# Nanobody substitutions against a bacterial AMP-binding enzyme

The target is a bacterial AMP-binding enzyme, possibly a single domain of it.

Target sequence: MKIRGFRIELGEIEACLLAAPGVREAAVVARHGQLVGYVVADDEALLAPLRERLQAQLPDYMVPARLMRLERMPLTPNRKLDRKALPEPQLQVRVREHV

Starting nanobody, numbered sequentially along the chain: QVQLVESGGGLVQAGDSLRLSCAASGLTFSDYAMGWFRQAPGREREFVASIGSSGFTVYGTDSVKGRFAISRDNAKNTMYLQMNSLKPEDTAVYYCAAWEDGYYDYGADYWGQGTQVTVSS

Folding the sequences together gives this model.
Amino acid sequence: MKIRGFRIELGEIEACLLAAPGVREAAVVARHGQLVGYVVADDEALLAPLRERLQAQLPDYMVPARLMRLERMPLTPNRKLDRKALPEPQLQVRVREHV
Amino acid sequence: QVQLVESGGGLVQAGDSLRLSCAASGLTFSDYAMGWFRQAPGREREFVASIGSSGFTVYGTDSVKGRFAISRDNAKNTMYLQMNSLKPEDTAVYYCAAWEDGYYDYGADYWGQGTQVTVSS
Repeated sequence: MKIRGFRIELGEIEACLLAAPGVREAAVVARHGQLVGYVVADDEALLAPLRERLQAQLPDYMVPARLMRLERMPLTPNRKLDRKALPEPQLQVRVREHV
Repeated sequence: QVQLVESGGGLVQAGDSLRLSCAASGLTFSDYAMGWFRQAPGREREFVASIGSSGFTVYGTDSVKGRFAISRDNAKNTMYLQMNSLKPEDTAVYYCAAWEDGYYDYGADYWGQGTQVTVSS
């Protein structure tokens, strides 16, 4: 897929996430012109080391802008990843900006 | 406003111990995962350890695992790093960081200003 003129292989990003200890499943999609990563991981404590791993191994334009931990990946009836069913990232920071 | 303040750094000799603290204010501490990172001169920032809101711990390298112990005291809004058997290679600025479970926006992570740890041989 292309983002801002860069060809991006989402599978390369997903493989980098899956290589990290404690990550069981990974998916990356483009939403609103930004990459969003989703992981099934044992605990939220794994997110920060995971983020740092991506930043060290990938060019800046391949690092997801957002990373979200899920309990499980959504599946189609054929038991394949349902990328359209991946949740939108929570907007907690933007709620604070509406005061 | 959110603040993370590290303390407990200093100059020590190889084999010594230090205990770092990270005091947090301006957030509901029990809702956050916390972590320690370090950066030595001329090197990339390195993950040291993290602890989830539930107490789940993660350690970086094998050399850290078994020598360092991360912990938290939610009543005091403070995270700790007990560093034992220190080596010159542990010399770095140590930073604490905080993030929420399920958090999706890297730009809202909080970082301290760092505390220097220097281990002489």

All structures and changes in binding described here were predicted by a computational model, and none was measured.

## CDR2 and the target helix

The Gly52Ser/Asp101Ser mutant had a far lower predicted affinity than its parent, the best design so far, and could not be placed reliably on the target. In the parent, Gly52 of CDR2 had grazed target residues Asp43 to Ala45. Asp101 of CDR3 had formed a salt bridge with target Arg69 while lying close to the like-charged Glu44. Either crowding at position 52 or loss of the bridge could have been responsible.

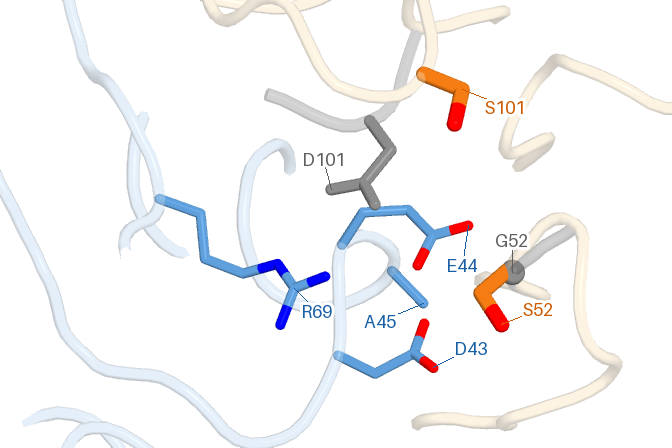
Gly52Ser/Asp101Ser laid onto the parent's pose near target Asp43, Glu44, Ala45 and Arg69, with old side chains gray, new ones orange and target residues blue. Each close-up shows one of several predicted models, with close polar atoms joined by dashes; the description keeps to bonds found in a majority of the models.

Ser50Ile/Trp99Val was predicted to impair binding severely, and no dependable pose emerged. Both original residues had hydrogen-bonded to the backbone of a target helix, Ser50 (CDR2) at Ala45 and Trp99 (CDR3) at Glu44. Both had also packed against Ala45, with the indole extending to Ala48. Neither replacement side chain can donate a hydrogen bond.

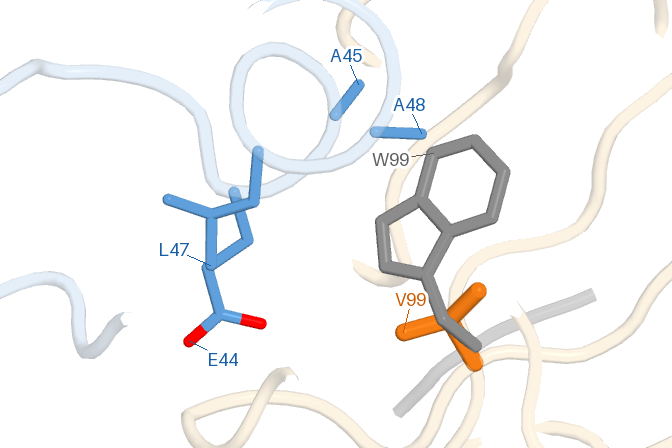
Trp99Val with target Glu44, Ala45, Leu47 and Ala48.

Ile51Val/Gly52Ser gave a large predicted loss and an uncertain pose. In the parent, these CDR2 residues had only brushed the target around Ala45. The recurrence of Gly52Ser suggested that there was little room for a side chain there, although that substitution was not tested alone.

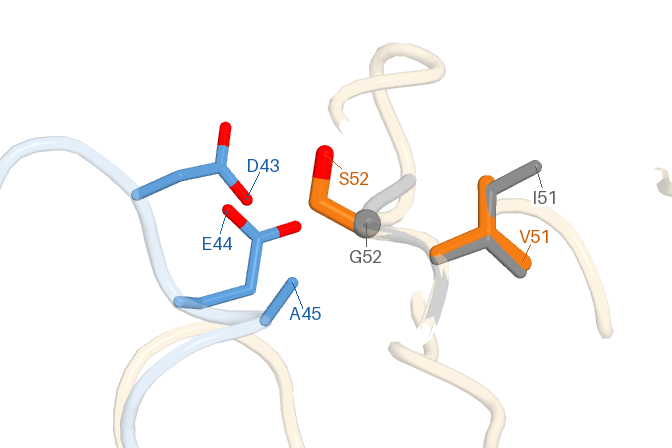
Ile51Val/Gly52Ser laid onto the parent's pose beside target Asp43, Glu44 and Ala45.

The Phe56Leu mutant was a poorer predicted binder, also without a reliable pose. This CDR2 ring had rested against target Asp42 and Asp43, in the loop preceding the helix. Leucine is likewise hydrophobic, so the size or flat face of phenylalanine probably mattered.

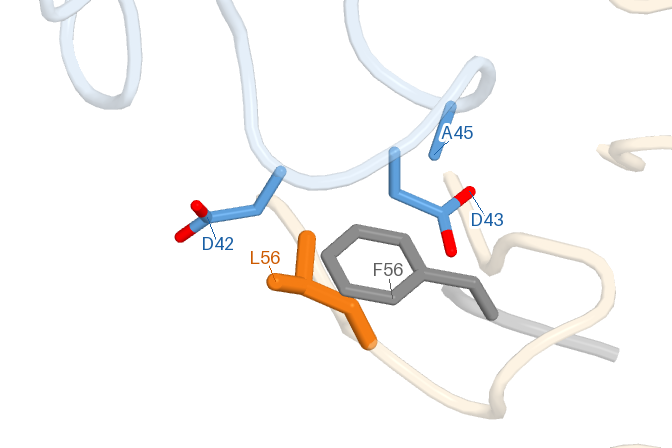
Phe56Leu with target Asp42, Asp43 and Ala45.

## CDR3 and the target strand

Ala108Ser was predicted to improve binding, and the mutant became the parent. Ala108 of CDR3 had scarcely reached target Arg96, and serine made no persistent contact. Elsewhere in the loop, however, Tyr103 now packed against target Met68, and Asp105 packed against target Arg66 and formed a salt bridge with it. The effect was probably indirect, through the way CDR3 settled on this strand.

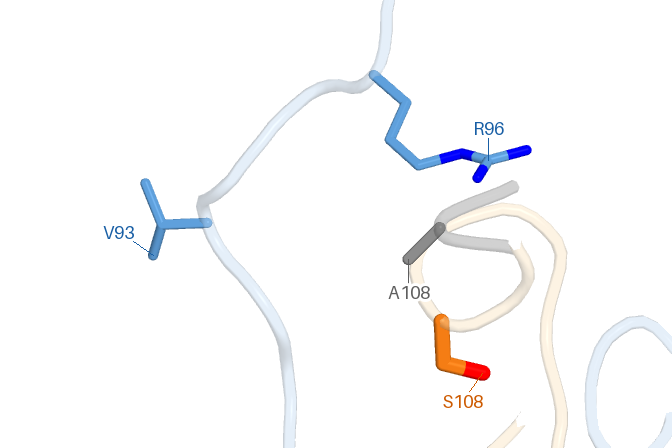
Ala108Ser with target Val93 and Arg96.

Predicted affinity was much lower for Ile51Leu/Tyr104Pro/Tyr106Leu, whose position on the target was unresolved. Ile51 had been marginal, and Tyr106 of CDR3 had lain against target Arg51. Tyr104 had packed against target Leu47, Ala48 and Arg51 while making a backbone hydrogen bond with Leu67. Proline lacks both the aromatic ring and a backbone NH, making it a plausible but unproven cause.

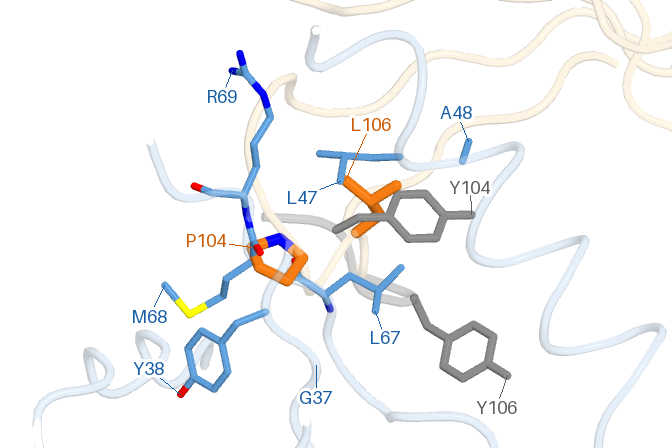
Tyr104Pro and Tyr106Leu laid onto the parent's pose near target Leu47, Ala48, Leu67, Met68 and Arg69.

Tyr103Val/Tyr106Asp produced a predicted gain and was carried forward. Tyr103 had touched target Met68 and Gln92, whereas the smaller valine nestled against Arg66, Met68 and Pro89. At position 106, packing against target Arg51 gave way to a salt bridge with it. Both changes made chemical sense, but their contributions could not be separated.

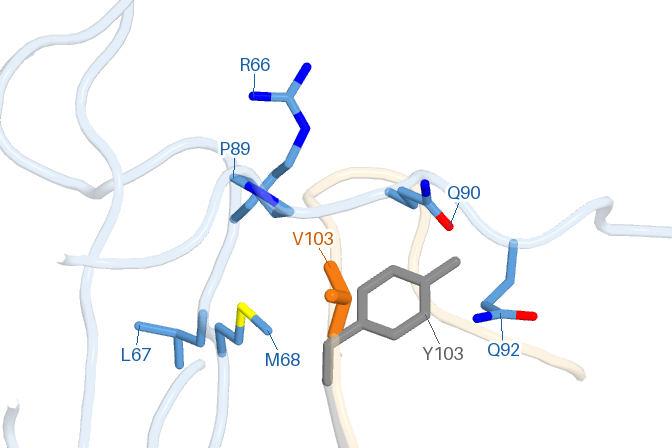
Tyr103Val with target Arg66, Met68, Pro89 and Gln92.

## Polar contacts at the helix and strand

Ser50Tyr was predicted to diminish binding sharply and yielded no convincing complex. Serine had placed its hydroxyl against the backbone of target Ala45. Tyrosine carries its hydroxyl at the far end of a large ring, which probably could not fit so close to the helix.

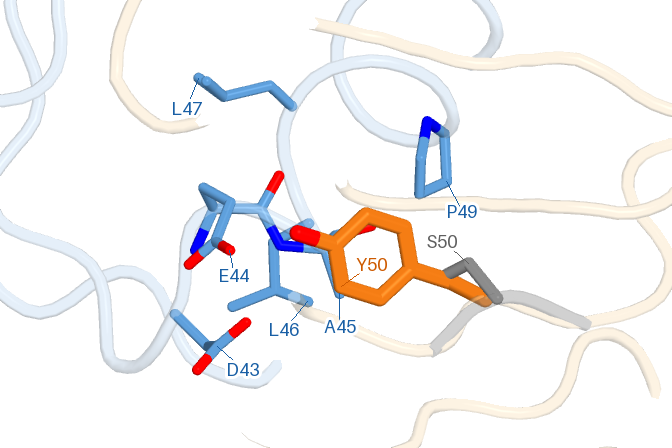
Ser50Tyr laid onto the parent's pose beside target residues Asp43 to Leu47 and Pro49.

Ser50Ile alone made a far poorer predicted binder, again with no settled pose. Isoleucine adds bulk and cannot replace the hydrogen bond to target Ala45. This substitution might therefore have sufficed to explain Ser50Ile/Trp99Val, leaving the importance of Trp99 undetermined.

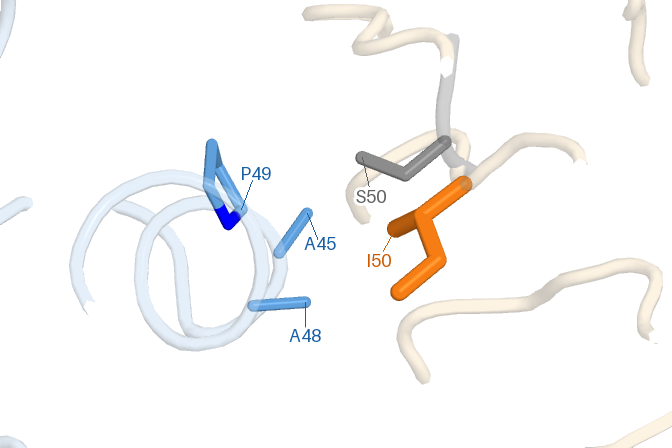
Ser50Ile with target Ala45, Ala48 and Pro49.

Glu100Leu/Asp101Ser/Asp105Gln caused a large predicted loss. Position 100 lost its faint contact with target Leu47. Ser101 still packed against target Glu44 but had no salt bridge to Arg69, and Gln105 exchanged a salt bridge to target Arg94 for a hydrogen bond to Arg66. Trp99 also lost its packing on target Leu47, as did Val103 on Arg66. Removing three CDR3 acids probably weakened the attraction to this arginine-rich surface.

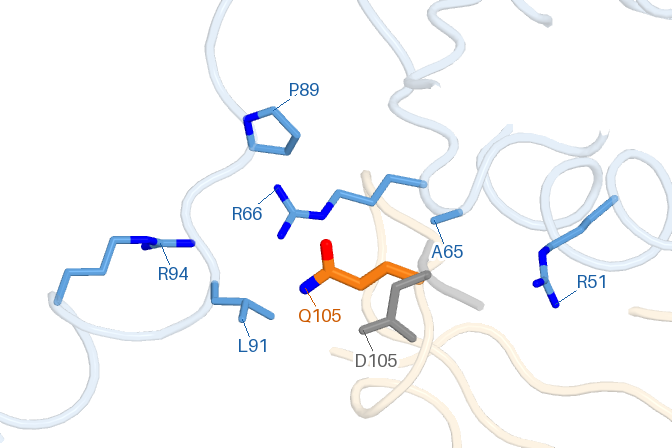
Asp105Gln with target Arg51, Arg66, Pro89 and Arg94.

For Ser50Tyr/Gly107Asp/Asp109Asn, predicted affinity was far lower, and the pose was indeterminate. In CDR3, Gly107 had only skimmed target Arg94, and Asp109 had lacked a stable partner. Ser50Tyr, which replaced the hydrogen-bond donor to target Ala45, had already caused a large predicted loss alone, so little could be learned about its companions.

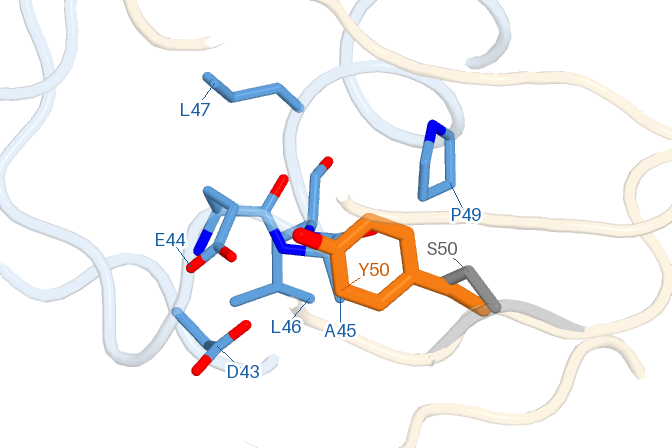
Ser50Tyr, from the triple mutant, laid onto the parent's pose near target Glu44, Ala45, Leu46 and Pro49.

## CDR3 around target Arg66

Val103Leu/Gly107Tyr/Asp109Thr was predicted to boost binding and became the new parent. Leu103 kept valine's contacts with target Arg66, Met68 and Pro89, and position 109 still had no steady partner. Tyr107 reached much farther than glycine, packing against target Arg66 and hydrogen-bonding to Gln34. Ser50 regained packing on target Ala45, although the nanobody lost contacts from Phe37 to Glu52, Ser53 to Glu44 and Trp99 to Leu47. The new tyrosine offered the most visible explanation, but it was not tested alone.

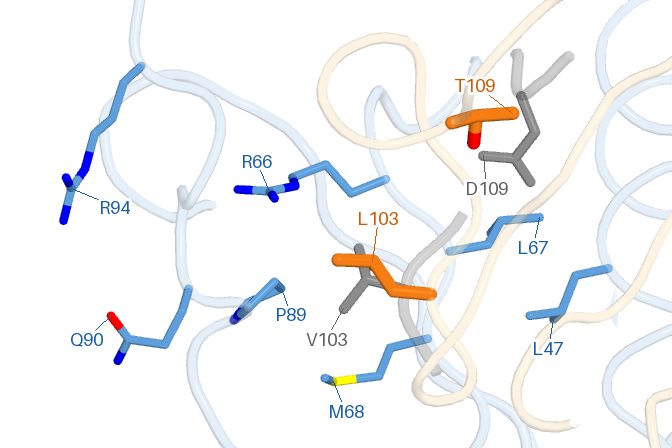
Val103Leu and Asp109Thr with target Leu47, Arg66, Met68, Pro89 and Arg94.

Ile51Val/Val58Ile/Gly102Gln was predicted to impair binding greatly. The CDR2 contacts changed little: Val51 still grazed target Ala45, and Ile58 packed on Ala45 and Leu46 as valine had. In CDR3, however, Gln102 packed against target Met68 and lacked glycine's backbone hydrogen bond to Arg69. The pose shifted, with Leu103 leaving target Pro89 and Tyr104 leaving Leu47 and Ala48. Glycine may have allowed a close approach to the strand that glutamine prevented.

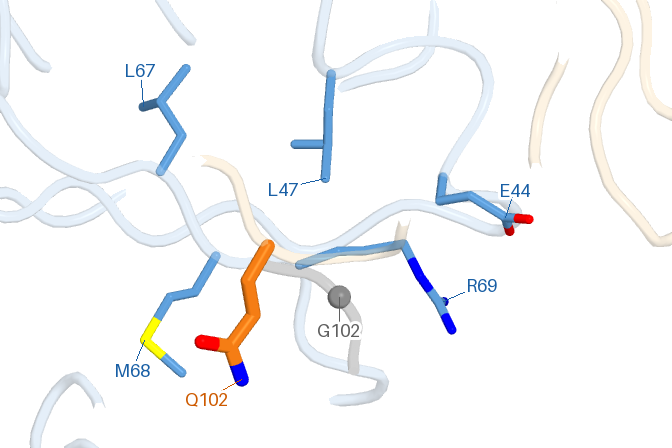
Gly102Gln with target Glu44, Leu47, Leu67, Met68 and Arg69.

A large predicted loss followed Asp101Trp/Leu103Trp. Asp101 had made only glancing contacts in this parent, and its replacement packed against target Glu44. Trp103 retained target Met68 and Pro89 but lost Arg66, while Tyr107 lost both Gln34 and Arg66. The two bulky indoles may have pushed CDR3 out of its earlier arrangement.

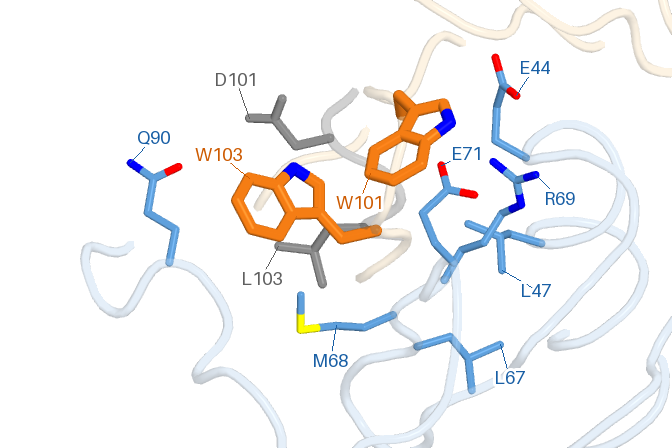
Asp101Trp/Leu103Trp with target Glu44, Leu67, Met68 and Arg69.

The Ile51Gln/Tyr107Asp mutant was a much poorer predicted binder. Position 51 remained peripheral to target Ala45. Asp107 hardly reached target Arg66 and lost the hydrogen bond to Gln34, so an opposite charge did not stand in for the ring. Ser53 regained a backbone hydrogen bond to target Glu44, but Asp101 drew close to that same acid, and Leu103 lost target Pro89. Position 107 seemed to need reach and packing surface, although Gln51 might also have disturbed CDR2.

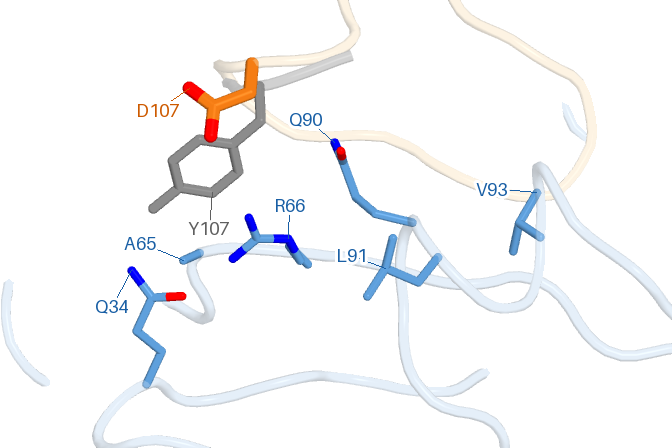
Tyr107Asp with target Gln34, Ala65, Arg66 and Leu91.

Ala33Ser/Leu103Tyr/Asp106Tyr had a lower predicted affinity. In CDR1, Ser33 loosened alanine's packing on target Glu44. Tyr103 hydrogen-bonded to target Arg66 but lost Met68, and Tyr106 traded the salt bridge to target Arg51 for packing on Arg51 and Ala65 and a backbone hydrogen bond to Ala65. Phe37, Trp99 and Asp101 gained packing, while Tyr107 lost target Gln34 and Arg66. The added contacts apparently did not make up for those displaced.

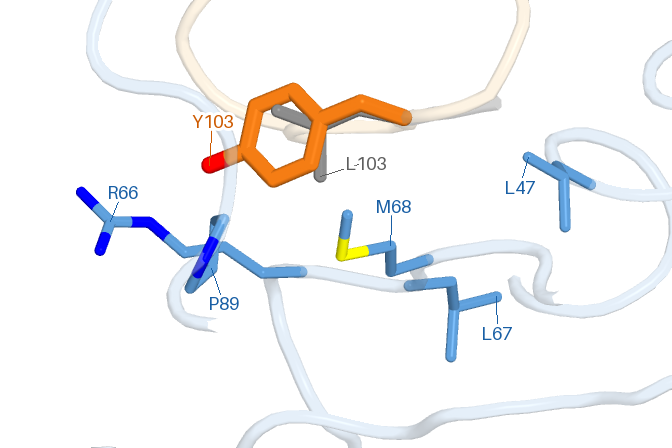
Leu103Tyr with target Leu47, Arg66, Met68 and Pro89.

Tyr107Trp left predicted affinity essentially unchanged, and tyrosine was retained. Tryptophan lost the hydrogen bond to target Gln34 but packed against Gln34, Ala65 and Arg66. That particular bond was thus apparently dispensable when a broader ring covered the site.

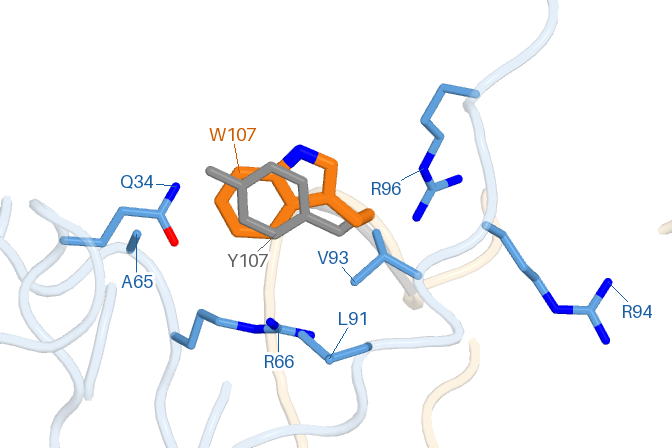
Tyr107Trp with target Gln34, Ala65, Arg66 and Val93.

## CDR2 beside target Ala45

Asp31Asn/Val58Gly/Asp105Gln was predicted to diminish binding markedly, and no trustworthy pose was found. Asp31 of CDR1 had been at the fringe of target Glu44. Val58 had packed against target Ala45 and Leu46, and Asp105 had formed a salt bridge with target Arg66. Losing either the hydrophobic contact or the charge pair could have explained the result.

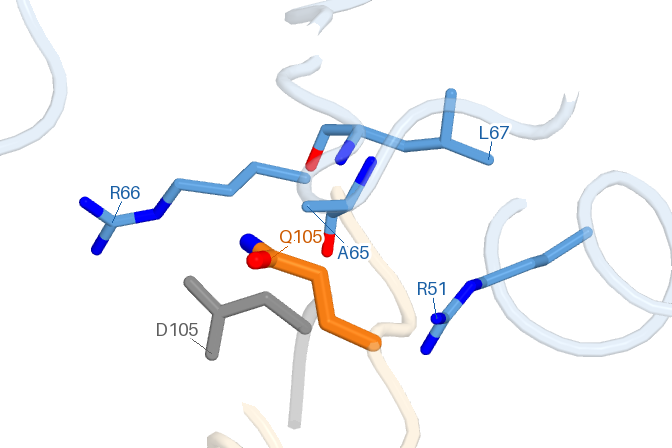
Asp105Gln laid onto the parent's pose near target Arg51, Ala65, Arg66 and Leu67.

With Ser50Thr, predicted binding was about the same, and serine was kept. Threonine preserved the hydrogen bond and packing at target Ala45 and also touched Pro49, while framework Phe47 gained packing on target Glu52. Set beside isoleucine and tyrosine, this suggested that position 50 required a small side chain with a hydroxyl near the backbone.

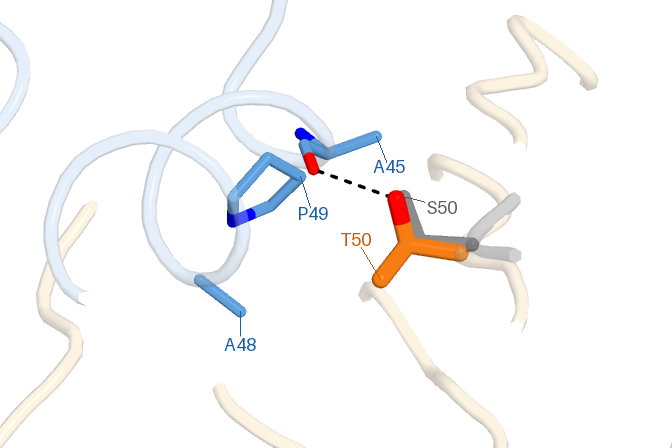
Ser50Thr with target Ala45, Ala48 and Pro49.

## What the target wants from a binder

The best design was the Val103Leu/Gly107Tyr/Asp109Thr mutant, which differed from the starting nanobody by Tyr103Leu/Tyr106Asp/Gly107Tyr/Ala108Ser/Asp109Thr, all in CDR3. Its predicted affinity was far higher than at the start, and its interface was modelled with confidence.

Final sequence: QVQLVESGGGLVQAGDSLRLSCAASGLTFSDYAMGWFRQAPGREREFVASIGSSGFTVYGTDSVKGRFAISRDNAKNTMYLQMNSLKPEDTAVYYCAAWEDGLYDDYSTYWGQGTQVTVSS

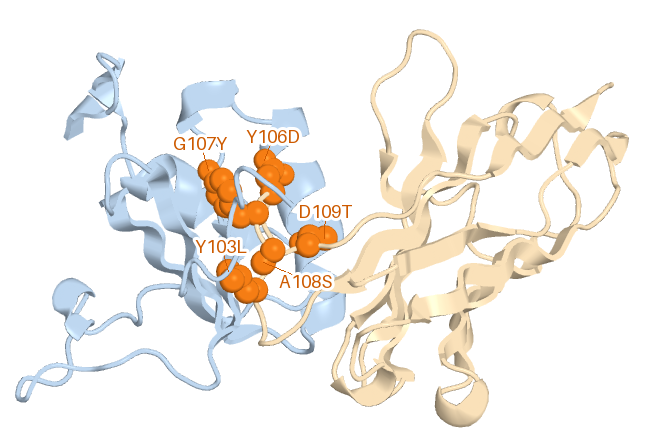
The final complex, with the target pale blue, the nanobody pale orange and side chains that differ from the start shown as orange spheres.

At the target helix and its preceding loop, the predictions favored serine or threonine at nanobody position 50 and phenylalanine over leucine at 56. The best design also kept Gly52, used Ala33, Val58 and Trp99 for packing, and hydrogen-bonded through Ser54 and Trp99, with framework Phe37 and Phe47 covering the helix farther along.

At the target strand, they favored preserving the backbone hydrogen bonds of Gly102 and Tyr104, a medium-sized aliphatic residue at 103 against Met68 and Pro89, and a large aromatic residue at 107 against Arg66. Aspartates at 105 and 106 matched target Arg66 and Arg51, and serine at 108 appeared to help indirectly.

The predictions argued most directly against isoleucine or tyrosine at 50. On the weaker evidence of combined substitutions, they also disfavored replacing the glycines at 52 and 102, proline at 104, bulky rings at 103, aspartate at 107, and stripping CDR3 of its acids.